# Minibinder variants against a Deinococcus cupin

The site posed a problem of mixed chemistry. Its loops, strands and helical segment placed charged side chains and exposed backbone next to prolines, leucines and tryptophans, so a binder had to cover nonpolar surface without leaving polar groups stranded. The target was a quercetin dioxygenase-like cupin family protein from Deinococcus, and the binder was a helical miniprotein of 91 residues. All structures and binding effects described here were computed, and none was measured.

Target sequence: MKAVVRNWKDVPAEEPAPGVTRKYVHGEQAMVAQFELGGGSVVLWHEHPHEQISVIVSGRLRFEFGSPDAPDIMEAAAGDTVVIPGGLPHRVTVLEGARVLDVFAPPREDWTLARVEATDAG

Starting binder sequence: DLEVRFYRKFYRLRRAVFRLEDVYRRNKRRGVKNTRAFRRARRRVERLKRQVRQFLRDNGIALNDRSPEHAYYVFMFLNAVEATRRLVRDM

Predicted starting complex, target first:
Amino acid sequence: MKAVVRNWKDVPAEEPAPGVTRKYVHGEQAMVAQFELGGGSVVLWHEHPHEQISVIVSGRLRFEFGSPDAPDIMEAAAGDTVVIPGGLPHRVTVLEGARVLDVFAPPREDWTLARVEATDAG
Amino acid sequence: DLEVRFYRKFYRLRRAVFRLEDVYRRNKRRGVKNTRAFRRARRRVERLKRQVRQFLRDNGIALNDRSPEHAYYVFMFLNAVEATRRLVRDM
């Protein structure tokens, strides 16, 4: 694999939900995703085996960890770094519109292999 | 309540997809294709996909639903579907 230089302006954007814009670049062992998150947006309860480190560039976020029945709740704002172990369920509420850099190891193959179909009869 | 019910249902599918990815990667390293382990992992994913799709249908959530209330559920499901399709196509 050769070294490459990428600029976020040249990375295709995805919109997995209203108010959520996602771009990502990855190598073989790590991924960085840039999220633009509108205030009031929610990243619903989920988990993944990939370890995640979120760097909050701007805005304010509320994180819930562990269990929907009894979550550990924390807030994070610009300058904060959030470390989420692999397999830890979490939910994120965007309190103030935010830019976040998420680091994943290993890369989110569920994103790089996935595609949203415009129509599906089910 | 709907979100928690979705999460619990979808969680099993998500784990199954990650398991299928693990088998896929192991097969690629070994230079083999479509092993019994891969077929078994694929069957589990297909069963759980049907369960999550039915859950969405039962709750009135169409796969093209772009509303703020539902779009995230649809996105999570369709990403799992596409990831599975690509793994199967490559195997």

Each step made one or more substitutions in the template, meaning the best design up to that point, and was compared with it. The starting design, which served as the first template, could not be placed on the target with confidence.

## Binder helix 3 and the start of helix 1

Step 1. Owing to E3Y, the predicted complex weakened. The substitution replaced an acidic side chain near the start of binder helix 1 with a large aromatic one. Neither version had a reliable placement on the target, so no contact could explain the difference. Glu3 stayed in the template.

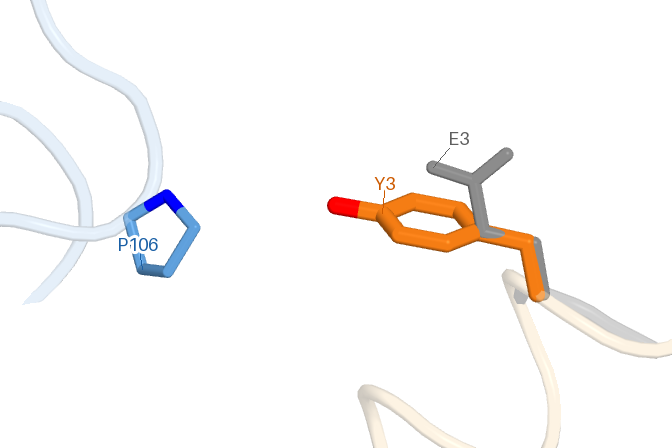
E3Y near target Pro106, with the old binder laid onto the new pose, the old side chain in gray, the new one in orange and the target in blue. Throughout, dashed lines are the polar contacts of just the one model drawn; some don't hold up in repeat predictions, and the text doesn't count them.

Step 2. The N79Q change seemed to help predicted binding a great deal. With Asn79 in helix 3, the binder's position had been uncertain. With Gln79 it took a defined pose, in which the new side chain hydrogen bonded to target Arg22 and rested against target Asp110 and Trp111. Glutamine carries the same amide as asparagine on a chain one methylene longer, and the extra reach probably let it meet the arginine. This variant became the template.

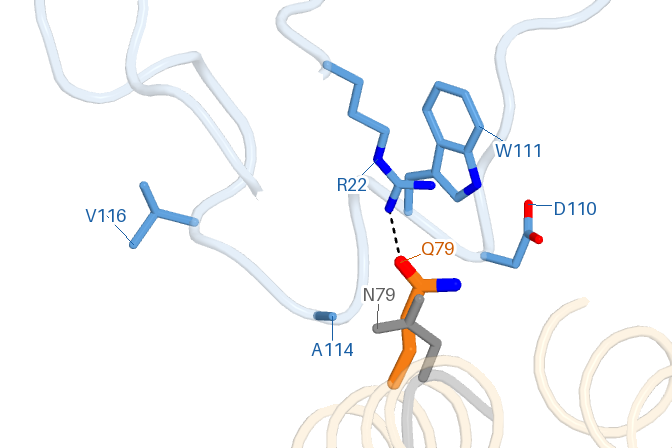
N79Q with target Arg22, Asp110, Trp111, Ala114 and Val116.

Step 3. Scored F75R. Predicted verdict: a large loss. Phe75 in binder helix 3 had lain against target Pro16 and Arg22, whereas Arg75 made a hydrogen bond to the Pro16 backbone, and the whole binder shifted. Binder Tyr72 gained a bond to the backbone of target Trp45, but binder Tyr11, Phe18 and Glu21 lost contacts with target Glu47, Asp110 and Leu113, respectively. A flat ring probably suited the proline and arginine surfaces better than another positive charge did. Phe75 was retained.

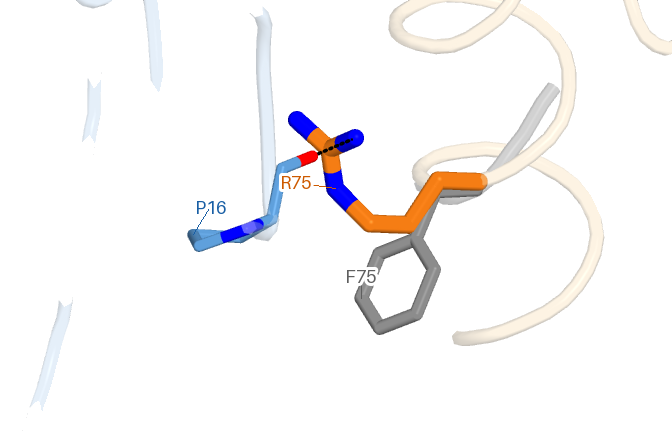
F75R beside target Pro16, with the old binder laid onto the new pose.

Step 4. The modelled interaction between the target and the V4L variant suffered. Both valine and leucine at this helix 1 position touched target Pro68. Elsewhere, binder Arg86 gained contact with target Leu113, while binder Tyr72 lost contact with target Pro16. The longer side chain may have nudged the binder, although these contacts did not clearly account for the loss. Val4 was kept.

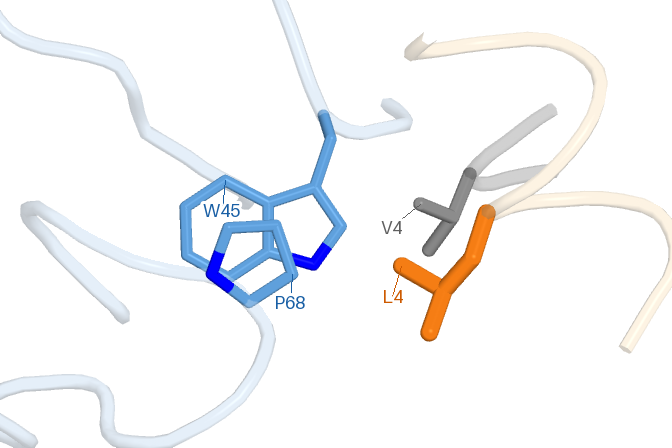
V4L with target Trp45 and Pro68.

Step 5. With Q79L, the predicted complex weakened sharply. Binder Gln79 had bonded to target Arg22 and sat against Asp110 and Trp111, but the leucine variant could no longer be placed reliably. Leucine offers similar bulk with no side-chain hydrogen bonding. Together with the asparagine result, this suggested that position 79 needed both reach and a polar tip. The template kept Gln79.

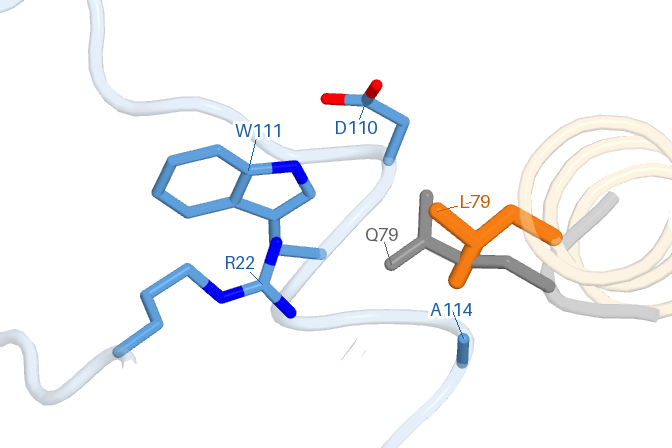
Q79L with target Arg22, Asp110, Trp111 and Ala114.

Step 6. The Y72Q change appeared to help in the model. Tyr72 in binder helix 3 had covered target Pro16, Ala17, Val43 and Leu44. Gln72 still touched Ala17 and Leu44, and it added hydrogen bonds to the target backbone at Val42 and Leu44. An amide can both donate and accept hydrogen bonds, which plausibly made it a better partner for exposed backbone.

Other contacts moved too, and may have contributed. Binder Arg25 formed a salt bridge with target Glu109, and binder Arg86 met target Leu113. Binder Arg66 lost its bonds to the backbone of target Glu15 and Pro16, and binder Ala71 left target Ala17. Y72Q was carried forward.

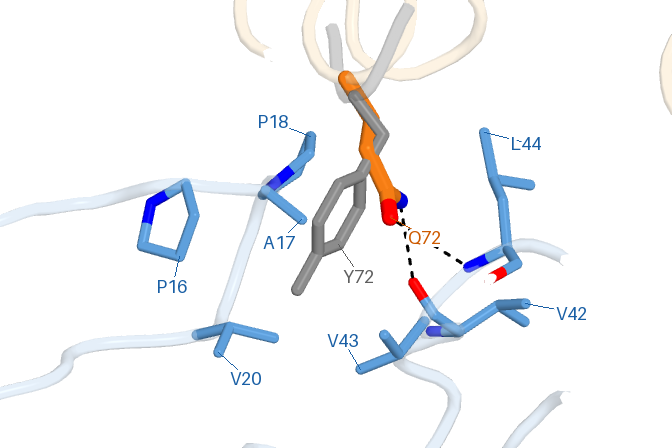
Y72Q with target Pro16, Ala17, Val42, Val43 and Leu44.

Step 7. Scored E3R. Predicted verdict: a heavy loss. In the template, binder Glu3 lay against target Leu44, Trp45 and Arg91, accepting a hydrogen bond from the Trp45 backbone and forming a salt bridge with Arg91. The arginine variant had no dependable pose. Reversing the charge presumably turned attraction to Arg91 into repulsion, while also removing the acceptor for the backbone bond. Glu3 remained.

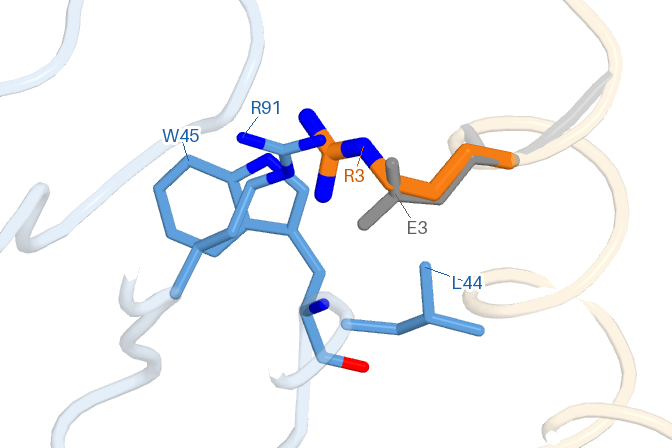
E3R with target Leu44, Trp45 and Arg91, the variant laid onto the earlier design's pose.

Step 8. The predicted interaction between the target and the R85S variant was essentially unaffected. Neither arginine nor serine at this helix 3 position held a lasting contact with the target, which probably explained why length and charge could be removed at little cost. The template was left as it was.

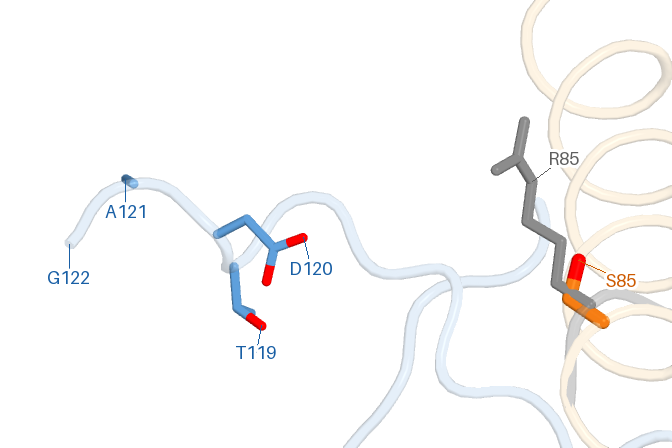
R85S with target Thr119, Asp120, Ala121 and Gly122.

Step 9. Owing to A71D, the computed complex weakened. Ala71 in binder helix 3 touched target Pro18, and Asp71 did the same without gaining a polar partner. A carboxylate is costly to shield from water, and a proline ring offers it nothing in return, so that cost was a likely cause. Ala71 stayed.

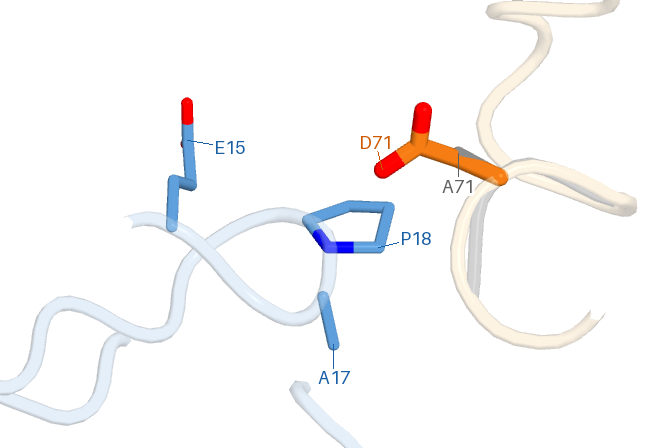
A71D with target Glu15, Ala17 and Pro18.

## The target-facing side of binder helix 1

Step 10. The E21I change seemed to help predicted binding. Binder Glu21 had rested on target Glu109 and Leu113, bringing two negative charges close together. Ile21 kept both contacts without that repulsion, and relief of the charge conflict was the simplest reading. Farther along the helix, binder Arg14 came against target Glu47, while binder Tyr11 lost its hydrogen bond to the same residue. Ile21 entered the template.

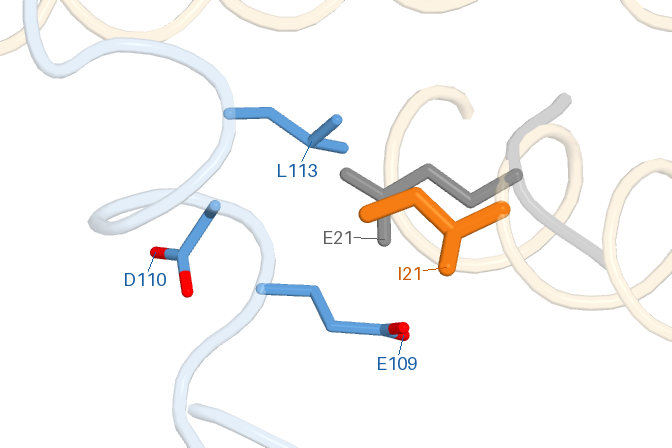
E21I with target Glu109, Asp110 and Leu113.

Step 11. Scored Y11S/R14S/L87V. Predicted verdict: a gain. Binder Tyr11 and Arg14 had both pressed against target Glu47, and Arg14 had also been close to the positive charge of target Arg108. The two serines only grazed Glu47, which now formed a salt bridge with binder Arg15. In helix 3, Val87 kept the contact that Leu87 had made with target Leu113.

The smaller side chains may have eased the repulsion and made room for a better charge pair. No variant separated the three substitutions, so none could be credited alone, and all were carried forward.

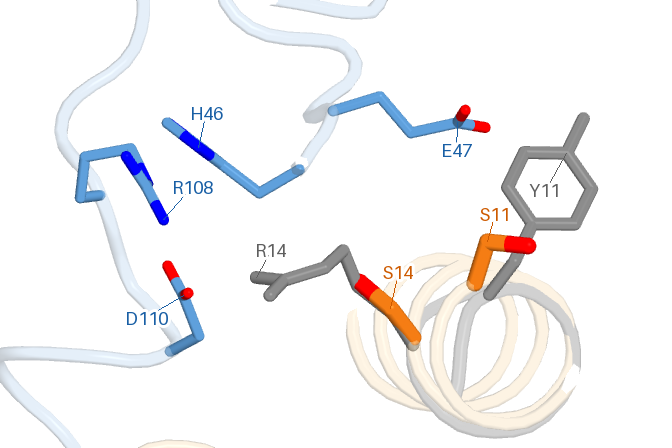
R14S and Y11S with target His46, Glu47, Arg108 and Asp110.

Step 12. The modelled interaction between the target and the E3L variant suffered. Binder Leu3 retained only the contact with target Leu44. It gave up the glutamate's packing against target Trp45 and Arg91, along with the backbone hydrogen bond and the salt bridge. Like tyrosine and arginine before it, leucine lacked a carboxylate, which appeared to be the group this position needed. The template kept Glu3.

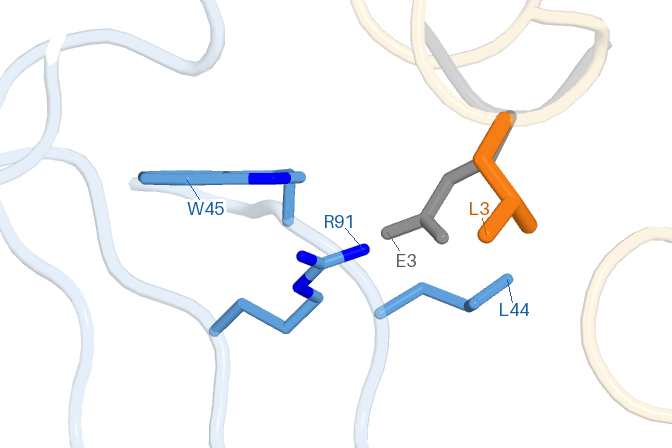
E3L with target Leu44, Trp45 and Arg91.

## Binder helix 3 beside the target's helical segment

Step 13. With Q79E, the predicted complex held about as well as before. Binder Gln79 had hydrogen bonded to target Arg22 and touched Trp111. Glu79 kept the tryptophan contact and made a salt bridge with Arg22, but it also lay near the negative charges of target Glu14 and Asp110. Binder Phe75 lost its contact with Arg22 as well.

The new attraction and these costs may have roughly cancelled. Glutamate shares glutamine's length and its ability to accept a hydrogen bond, so the result fitted the earlier reading of this position. Gln79 stayed in the template.

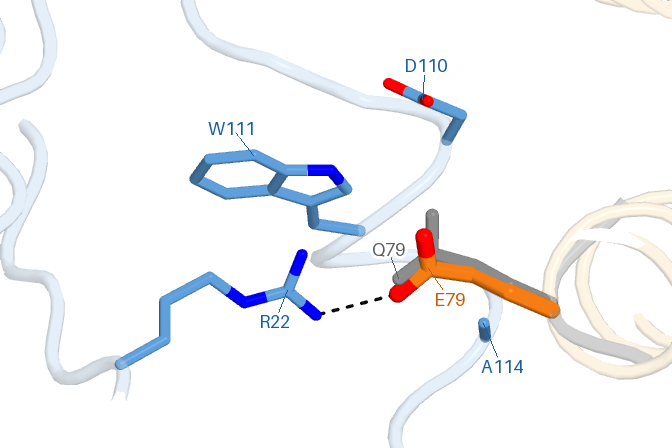
Q79E with target Arg22, Asp110, Trp111 and Ala114.

Step 14. The R86L change seemed to do little to predicted binding. Binder Arg86 had leaned on target Leu113, whereas Leu86 only brushed target Leu113, Val116 and Glu117. Binder Phe18 gained contact with target Glu109, and binder Arg89 formed a salt bridge with target Glu117. These additions may have offset the looser local fit, or the position may simply have mattered little. The substitution was not adopted.

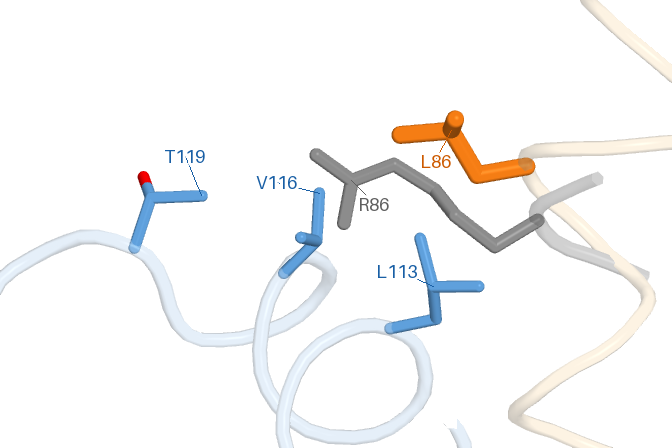
R86L with target Leu113, Val116 and Thr119.

Step 15. Scored E82Q. Predicted verdict: neutral. Binder Glu82 had touched target Ala114, and Gln82 touched both Ala114 and Glu117. Binder Arg85 also reached target Glu117, while binder Arg86 reached target Val116 and Glu117. The added packing brought no clear advantage, which suggested that neither this edge of the site nor the charge at position 82 contributed much. Glu82 was retained.

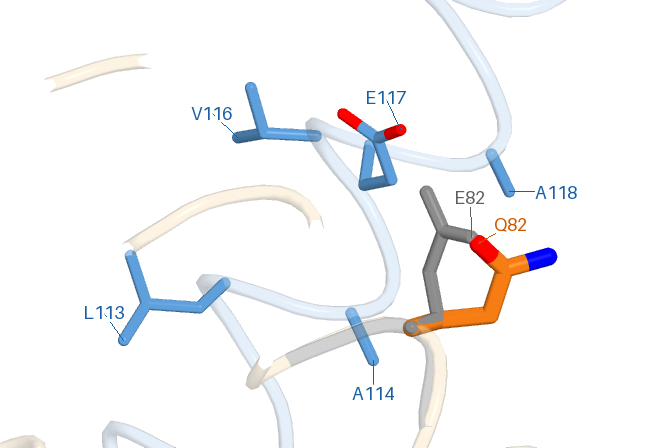
E82Q with target Leu113, Ala114, Val116, Glu117 and Ala118.

## The target surface from Trp45 to Glu109

Step 16. The computed interaction between the target and the E3M/Y7T/A83S variant suffered badly. Binder Met3 still touched target Leu44 and Arg91 but lacked the glutamate's salt bridge and its bond to the Trp45 backbone. Binder Tyr7 had spread across target Trp45, His46, Glu47, Pro68 and Pro89 and hydrogen bonded to Glu47, whereas Thr7 reached only Trp45. In helix 3, Ser83 kept the alanine's contact with target Asp110 and added Leu113.

A new hydrogen bond from binder Ser11 to target Glu47, and contact between binder Met76 and target Leu44, did not make up the deficit. The losses at positions 3 and 7 were the likeliest causes, but the share of each substitution could not be determined. None was kept.

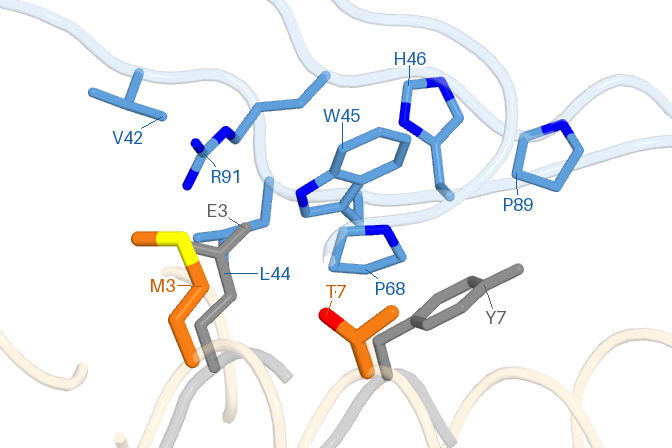
Y7T and E3M with target Leu44, Trp45, His46, Pro68, Pro89 and Arg91.

Step 17. After I21T, the predicted complex stayed about as strong as before. Binder Ile21 had rested on target Glu109 and Leu113. Thr21 lost the leucine contact but remained against Glu109 and hydrogen bonded to it. Binder Phe18 and Gln79 gained contacts with target Glu109 and Asp110, respectively, and binder Glu82 came near the like charge of target Glu117.

A nonpolar and a polar side chain thus performed similarly, supporting the inference that the drawback of Glu21 had been its charge. Ile21 remained in the template.

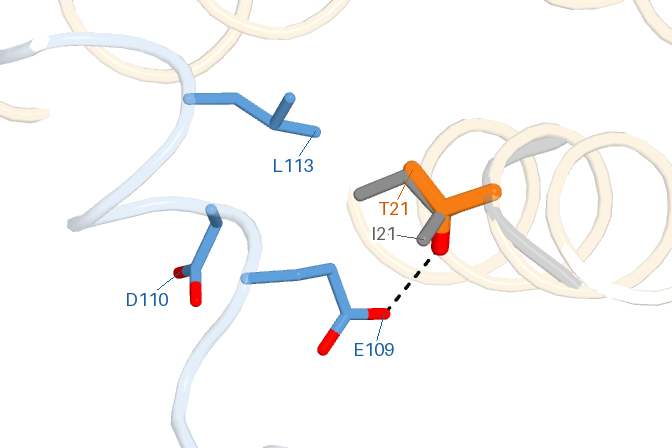
I21T with target Glu109, Asp110 and Leu113.

## The whole interface

The best design in the series was the template established at step 11, which differed from the start by Y11S/R14S/E21I/Y72Q/N79Q/L87V. It ranked far above the starting design in predicted binding, and its interface was modelled with confidence.

Final binder sequence: DLEVRFYRKFSRLSRAVFRLIDVYRRNKRRGVKNTRAFRRARRRVERLKRQVRQFLRDNGIALNDRSPEHAQYVFMFLQAVEATRRVVRDM

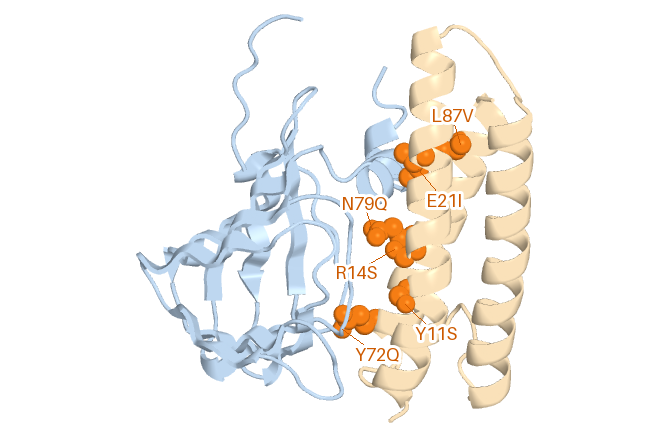
The whole final complex, with the target in pale blue, the binder in pale orange and the side chains that differ from the start as orange spheres.

On binder helix 1, the predictions favored a glutamate at position 3 to engage target Arg91 and the Trp45 backbone, and valine over leucine at position 4. Tyr7 provided broad aromatic contact with the target's loops, although it was never varied alone. Position 21 did better with an uncharged side chain, either isoleucine or threonine, beside target Glu109. Serines at 11 and 14 were favored as a group with Val87. Binder Arg8, Arg15 and Arg25 paired with target Asp69, Glu47 and Glu109, and binder Phe18 covered target His48, Pro49, His50 and Asp110, but no substitution tested those roles.

On binder helix 3, the predictions favored a hydrogen-bond acceptor at position 79 long enough to reach target Arg22, with glutamine and glutamate about equal. They also favored phenylalanine over arginine at 75, a glutamine at 72 to bond with the target backbone, and alanine over aspartate at 71. Positions 82, 85 and 86 tolerated the substitutions tried.

The changes to avoid, by these predictions, were removing the carboxylate at binder position 3, using a shorter or nonpolar side chain at 79, adding bulk at 4, placing a positive charge at 75, and placing a negative charge at 21 or 71.